Shaping a minibinder against a LysR family regulator

The starting design is an 89-residue helical minibinder that lays its second and third helices against its target, a DNA-binding transcriptional regulator of the LysR family from Pseudomonadota. The target sequence may represent just one domain of that protein.

Target sequence: MKAPVHLNALRAFEASARHGSSSGAAEELNVTAAAVGQLVRTLEEWLGAPLFHRAATGRTRLVATETALRALPDIRAGLDRLGLGLETLKVGGVRATFQ

Starting design: SEMLDLIDDIFEFVDNRALTEEDLDILWVKVDKLYSMALKAKAENKGNEKVQKYFKGFKFRFVEAENKETKETFRKLLRAGRKIAEELQ

The two are predicted to dock like this:
Amino acid sequence: MKAPVHLNALRAFEASARHGSSSGAAEELNVTAAAVGQLVRTLEEWLGAPLFHRAATGRTRLVATETALRALPDIRAGLDRLGLGLETLKVGGVRATFQ
Amino acid sequence: SEMLDLIDDIFEFVDNRALTEEDLDILWVKVDKLYSMALKAKAENKGNEKVQKYFKGFKFRFVEAENKETKETFRKLLRAGRKIAEELQ
């Protein structure tokens, strides 16, 4: 099956790219920077290639690879769609009425 | 091998520097290159169970060094990388 990568790894990857750092991603995701790092490295292990390089100055700043940059819009859109589905579940079958 | 040469270069860097912020900027360029080589080694040697096992240890140490930048964590990472490199000869 092609999509066996855990959604947490994709969340960690997307947040790290957006924040430019594992610590920024960790703060957003309410996990440790170590956990973010491990999730990203597990994804890179599955891919066989890195998703980030460090900037020449400010080594804590992550720069997405070209392949990572090309994939991010689809990954972000997918995560957004999952979020919408979760909102539906949260409403619990009682449709919120708004005008 | 190129991987062993890089590992030796990084050991020398770590052993001979105080690891100031400027040193760490330079060090991480080298360590990121090593990581890329280790990823490639794992991908190209899927049938080598030792390479696969040693990469798991290397990955653990890589994350450890990302979160605690000390000579000890970098040396542990380099030792883990050496296991991969020596298996490939």

Nothing here has been measured: every structure and every effect on binding is a computed prediction.

On the binder's second helix, Glu21, Leu24, Asp25 and Trp28 gather around Arg59 in a target loop. Trp28 and Asp32 meet the target's Arg54, and farther along, Tyr35, Leu39 and Lys42 cover the target from Arg41 to Pro50. The binder's third helix runs along a target helix, with Phe55, Lys59, Phe62, Val63, Glu66 and Asn67 spanning target residues Glu45 to Ala34. Each trial edits the binder and is compared with the current lead, which at first is the starting design.

Trial 1 is F62Y, and the short version is that binding is predicted to improve. On the binder's third helix, Phe62 rests against the target's Arg41. Tyrosine keeps that ring contact and adds a hydroxyl, which forms a hydrogen bond with the target's Arg54, while the binder's Val63 picks up a contact with target Gln38. The gain plausibly comes from adding a polar group without giving up the ring. This variant becomes the current lead.

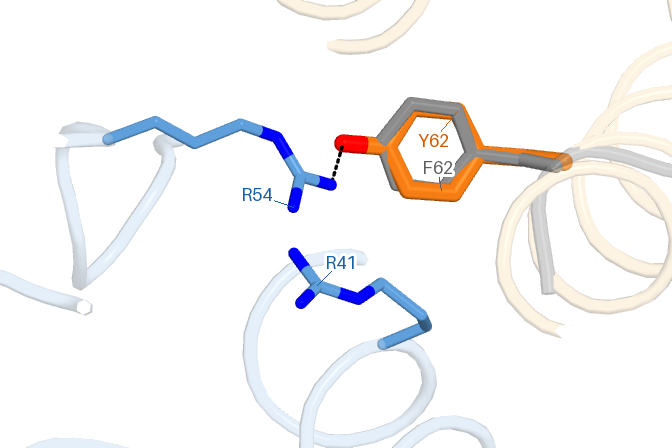
F62Y beside target Arg41 and Arg54, with the old side chain in gray, the new one in orange and target residues in blue. Here and below, any dashes link polar atoms that lie close in one sampled model; some don't hold up in repeat predictions, and the text doesn't count them.

Trial 2 is Y35W+K56Q, and against the current lead it is probably the stronger binder. Tyr35, on the second helix, touches and hydrogen bonds to the target's Glu44. Tryptophan keeps a hydrogen bond there and lays its broader ring against target Arg41. On the third helix, Lys56 only grazes the target's Glu45, whereas Gln56 hydrogen bonds to it. The binder's Asp25 also reaches target Thr57 and Gly58, and its Ser36 meets target Pro50. Either edit could be responsible, and both are carried forward.

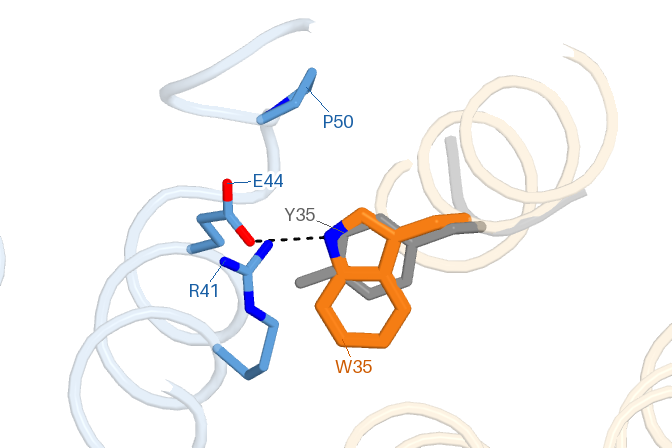
Y35W with target Arg41, Glu44 and Pro50.

Trial 3 is E66L, and computed binding comes out far weaker than for the current lead. Glu66, on the third helix, forms salt bridges with the target's Arg41 and Arg54. Leucine has no charge to offer them and settles against target Gly37. The binder's Asp32 and Tyr62 make new polar contacts with Arg41, but its Asp25 loses several contacts with the target loop. A negative charge between these arginines appears hard to replace, and the edit is dropped.

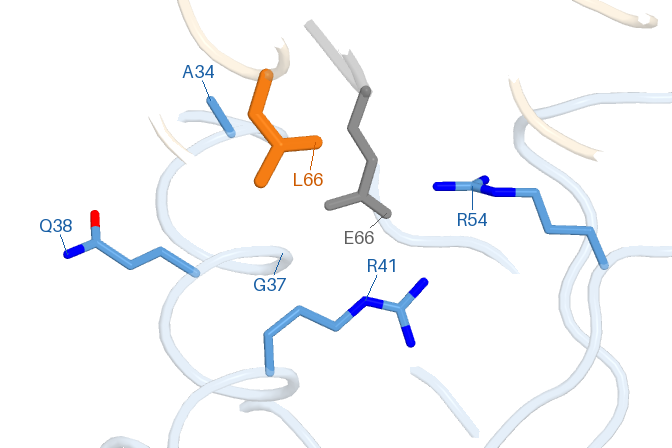
E66L with target Ala34, Gly37, Gln38, Arg41 and Arg54.

Trial 4 is E69L, after which the binder is expected to hold the target more weakly. Glu69 sits in a binder loop and pairs with the target's Arg59. Leucine hardly reaches that arginine, and the salt bridge from the binder's Asp25 disappears too. The acidic residues around Arg59 may work as a group to hold its flexible side chain in place. Glu69 stays.

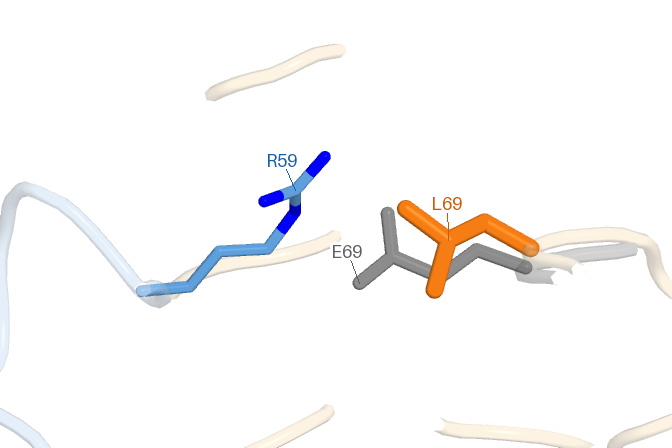
E69L beside target Arg59.

Trial 5 is K42N, and in short, the prediction is better binding. Lys42, on the second helix, lies against the target's Glu45 and forms a salt bridge with it, while the shorter asparagine makes almost no contact. The binder's Asp25 also lets go of target Thr57 and Gly58, and its Asp32 fits less closely against Arg54. These losses do not explain the improvement, although Glu45 may already be well served by the binder's Gln56 and Lys59. The Asn42 variant becomes the current lead.

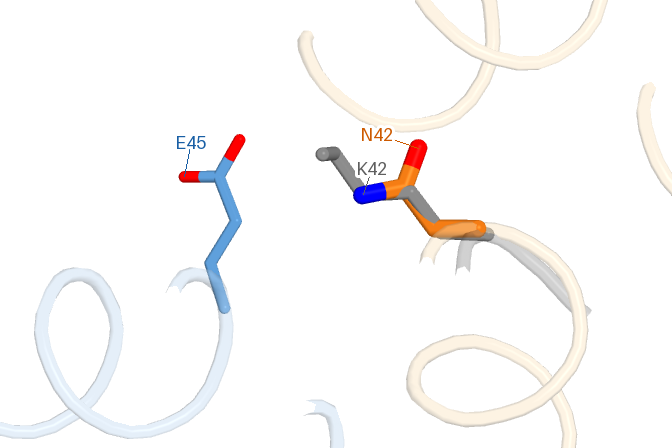
K42N beside target Glu45.

Trial 6 is S36N+E66K, and this variant is probably a much weaker binder than the current lead. Beforehand, Ser36 on the second helix touches the target's Pro50, and Glu66 bridges its Arg41 and Arg54. The variant cannot be placed reliably on the target, so its contacts are unknown. Putting a positive charge between arginines is the likelier culprit, given trial 3, but the pair does not separate the effects. Neither edit is kept.

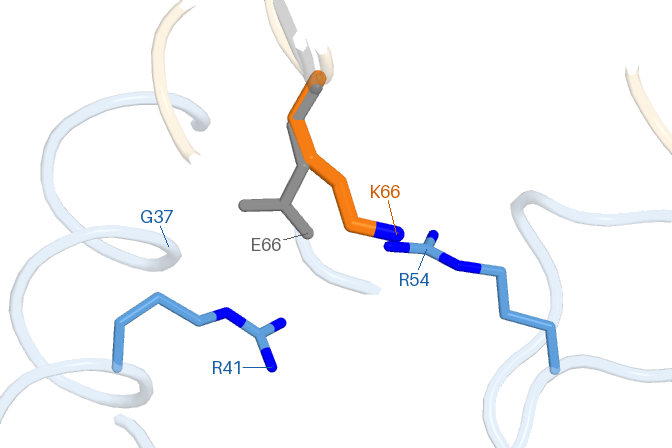
E66K, with the variant laid onto the earlier design's pose, near target Gly37, Arg41 and Arg54.

Trial 7 is R17N, and modelled binding comes out about equal to that of the current lead. Position 17 lies in a binder loop, where neither arginine nor asparagine makes lasting contact with the target. Removing a charge away from the interface seems to matter little, and the lead keeps Arg17.

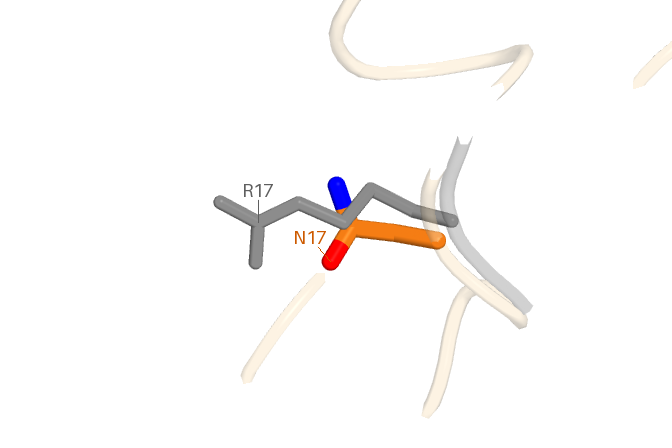
R17N, with no target residue close enough to be drawn.

Trial 8 is N42R, which is predicted to make the binder bind more weakly. Where Asn42 only brushes the target's Glu45, arginine lies against it and hydrogen bonds to its backbone. Both lysine and arginine thus make more contact than asparagine here and fare worse. Perhaps a long, positive side chain costs more to immobilize than it earns, though the contacts cannot establish that. Asn42 remains.

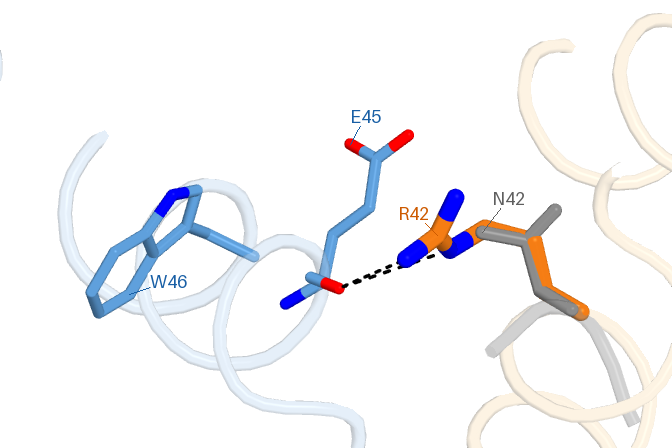
N42R with target Glu45 and Trp46.

Trial 9 is W35T, and the short version is much worse predicted binding. Trp35 covers the target's Arg41 and hydrogen bonds to its Glu44, and with threonine no dependable binding arrangement emerges. A small, branched side chain presumably cannot span that distance, and it is also less suited to a helix. Tyrosine and tryptophan both support a bound structure, which suggests a need for a large ring with a hydrogen bond donor. Trp35 is retained.

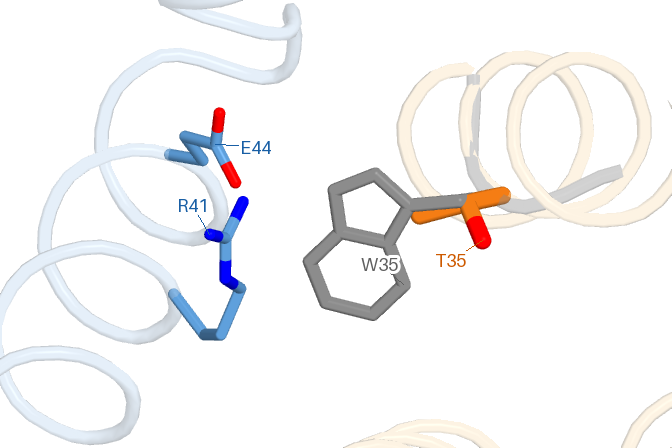
W35T, with the variant laid onto the earlier design's pose, near target Arg41 and Glu44.

Trial 10 is L24V+K59D, and next to the current lead it is probably far weaker. The binder's Leu24 rests on the target's Arg59. The binder's own Lys59 lies along target Arg41, hydrogen bonds to Thr42 and forms a salt bridge with Glu45. The variant's position on the target is too uncertain to read. Aspartate would bring a like charge toward Glu45, and valine would shorten the reach to Arg59, so either may contribute. Both are discarded.

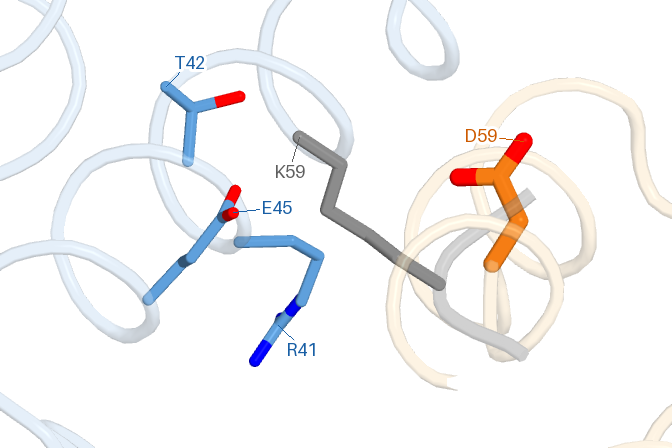
K59D, with the variant laid onto the earlier design's pose, near target Arg41, Thr42 and Glu45.

Trial 11 is N67F, and predicted binding comes out level with the current lead. Asn67, on the third helix, touches the target's Ala34. Phenylalanine covers Ala33 as well, and the binder's Asp32 moves into closer contact with target Arg54. The added nonpolar contact brings no clear benefit, possibly because these small alanines give a ring little to nestle into. The lead keeps Asn67.

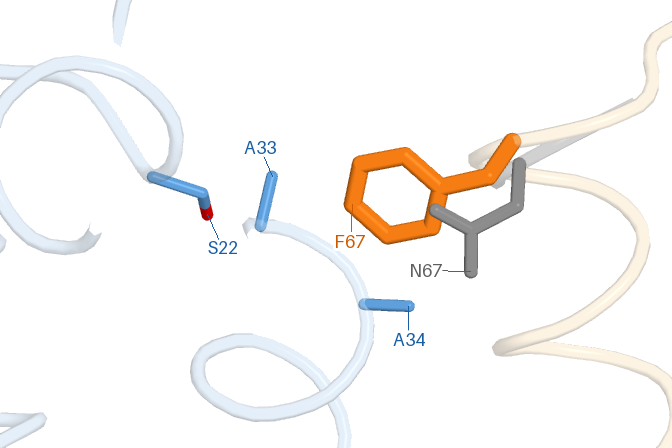
N67F with target Ser22, Ala33 and Ala34.

Trial 12 is D25S+L39A, after which the binder is expected to bind far more weakly. Both positions are on the second helix. Asp25 holds the target's Arg59 by a salt bridge and a backbone hydrogen bond, while Leu39 sits against target Glu44, Gly48, Ala49 and Pro50. No trustworthy complex is obtained for the variant. Serine removes a charge and alanine removes nonpolar bulk, but the damage cannot be divided between them. Neither is carried forward.

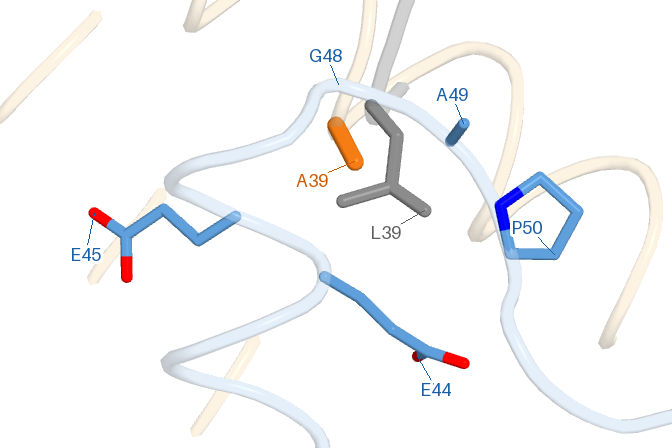
L39A with target Glu44, Glu45, Gly48, Ala49 and Pro50.

Trial 13 is F55Y, and in brief, binding is likely to be much worse. Phe55, on the third helix, leans on the target's Glu45. Tyrosine does the same, but the binder's Lys59 loses its hydrogen bond to target Thr42. The substitution that helped at position 62 finds no hydrogen bond partner on the target here and may crowd its neighbours, although the contacts only partly explain so large a drop. Phe55 stays.

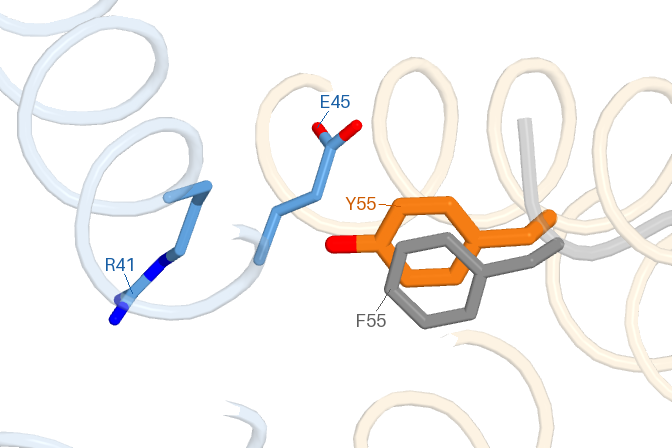
F55Y with target Arg41 and Glu45.

Trial 14 is L24Q+S36Q, and compared with the current lead it is probably the weaker binder. Gln24 keeps leucine's contact with the target's Arg59 and adds a hydrogen bond, and Gln36 touches target Pro50 as serine did. However, the binder's Asp25 gives up its salt bridge and backbone hydrogen bond with Arg59 and touches target Ala56, while its Leu39 loses target Gly48. The new hydrogen bond seems a poor exchange, whichever edit causes the rearrangement. The pair is dropped.

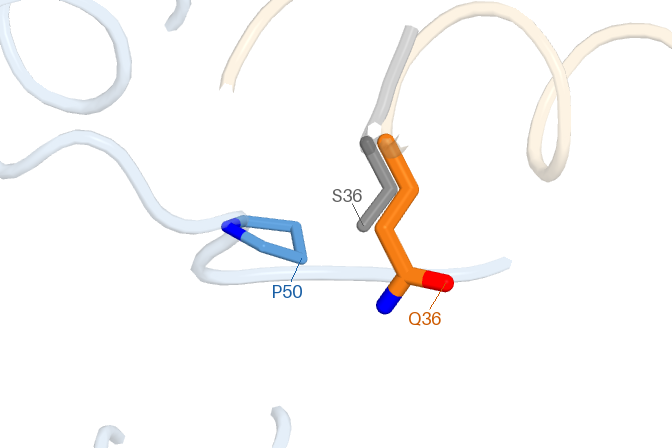
S36Q beside target Pro50.

Trial 15 is K40R, and computed binding comes out much the same as for the current lead. Lysine and arginine at this second-helix position both just skim the target's Gly48. The charge is conserved and the contact marginal, which fits the lack of effect. Lys40 is left in place.

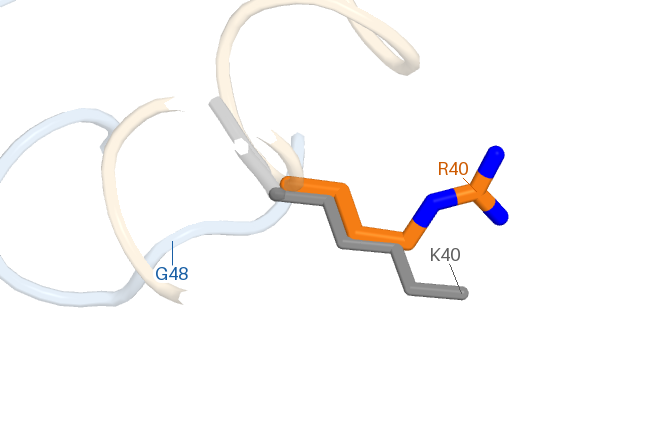
K40R beside target Gly48.

Trial 16 is Y62W, after which the binder is predicted to bind more weakly. Tryptophan still lies on the target's Arg41 but lacks tyrosine's hydrogen bond to Arg54. The binder's Asp32 gains a hydrogen bond to the Arg54 backbone, while its Val63 and Asn67 lose touch with target Arg41 and Ala34, respectively. The larger ring may push this part of the third helix away. Tyrosine, the best of the three aromatics tried here, is kept.

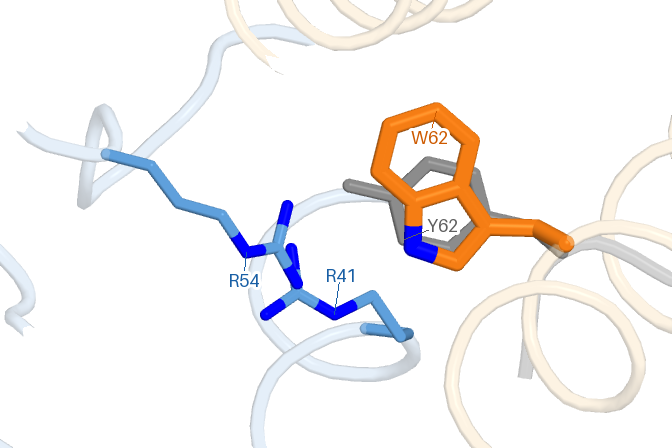
Y62W with target Arg41 and Arg54.

Trial 17 is D32E, and the short version is no expected change in binding. Asp32, on the second helix, forms a salt bridge with the target's Arg54. The longer glutamate preserves it, hydrogen bonds to the Arg54 backbone and touches both Arg54 and target His53. The binder's Tyr62 loses its hydrogen bond to Arg54, so gains and losses may cancel, and that bond is evidently not indispensable. The lead keeps Asp32.

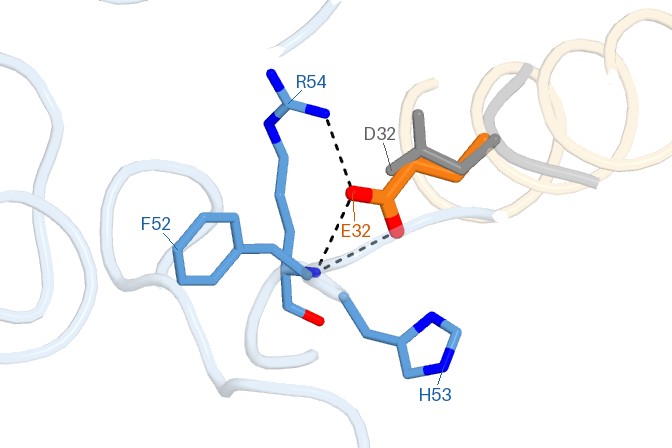
D32E with target Phe52, His53 and Arg54.

Trial 18 is D32P, and it is probably a far weaker binder than the current lead. Proline touches the target's Arg54 but cannot form aspartate's salt bridge. Other contacts go too: binder Asp25 with the backbone of target Arg59, Ser36 with Pro50, and Tyr62 with Arg54. Proline lacks the backbone NH that a helix relies on, so such scattered losses suggest distortion as well as a missing charge. The edit is dropped.

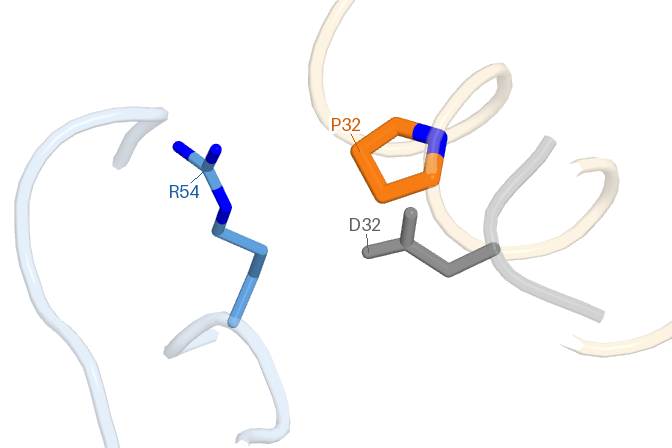
D32P beside target Arg54.

Trial 19 is E66R, and predicted binding comes out far weaker than for the current lead. An arginine replaces the glutamate that bridges the target's Arg41 and Arg54, and the variant finds no convincing position on the target. Here the charge reversal stands alone, and repulsion is a reasonable explanation. Every variant that removes Glu66 has fared much worse, and the lead keeps it.

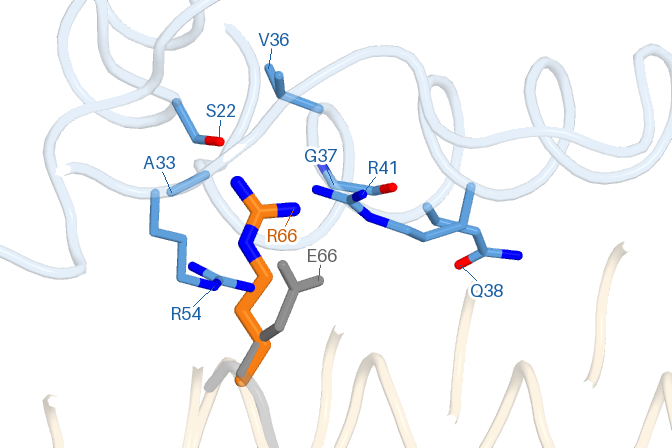
E66R, with the variant laid onto the earlier design's pose, among target residues including Gly37, Gln38, Arg41 and Arg54.

The best design overall is the lead from trial 5, which carries Y35W+K42N+K56Q+F62Y. It is predicted to bind far better than the starting design, and its interface is modelled with confidence.

Final design: SEMLDLIDDIFEFVDNRALTEEDLDILWVKVDKLWSMALKANAENKGNEKVQKYFQGFKFRYVEAENKETKETFRKLLRAGRKIAEELQ

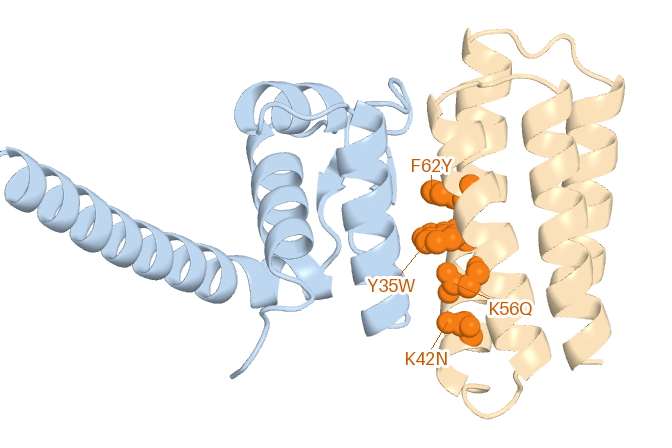
The whole final complex, with the target in pale blue, the binder in pale orange and side chains that differ from the start as orange spheres.

For this target, the predictions favor a binder that meets Arg41, Arg54 and Arg59 with acidic side chains and flanks them with aromatic rings. On the binder, that means glutamate at 66, aspartate or glutamate at 32, and glutamate at 69, alongside Glu21 and Asp25. Position 35 suits a large ring that can donate a hydrogen bond to target Glu44, and position 62 does best with tyrosine.

Near the target's Glu45, the favored arrangement is phenylalanine at binder position 55, Gln56, Lys59 and a short, neutral asparagine at 42. Leu24 and Leu39 supply nonpolar contact elsewhere and are sensible to keep, although they, like Asp25, Gln56 and Lys59, were only tested in paired edits. Positions 17, 40 and 67 tolerate the substitutions tried.

The predictions argue against a positive or nonpolar residue at 66, leucine at 69, proline at 32, a small side chain at 35, tyrosine at 55, tryptophan at 62 and a long basic residue at 42. They favor preserving the charge pairing around the target's arginines over simply adding contacts.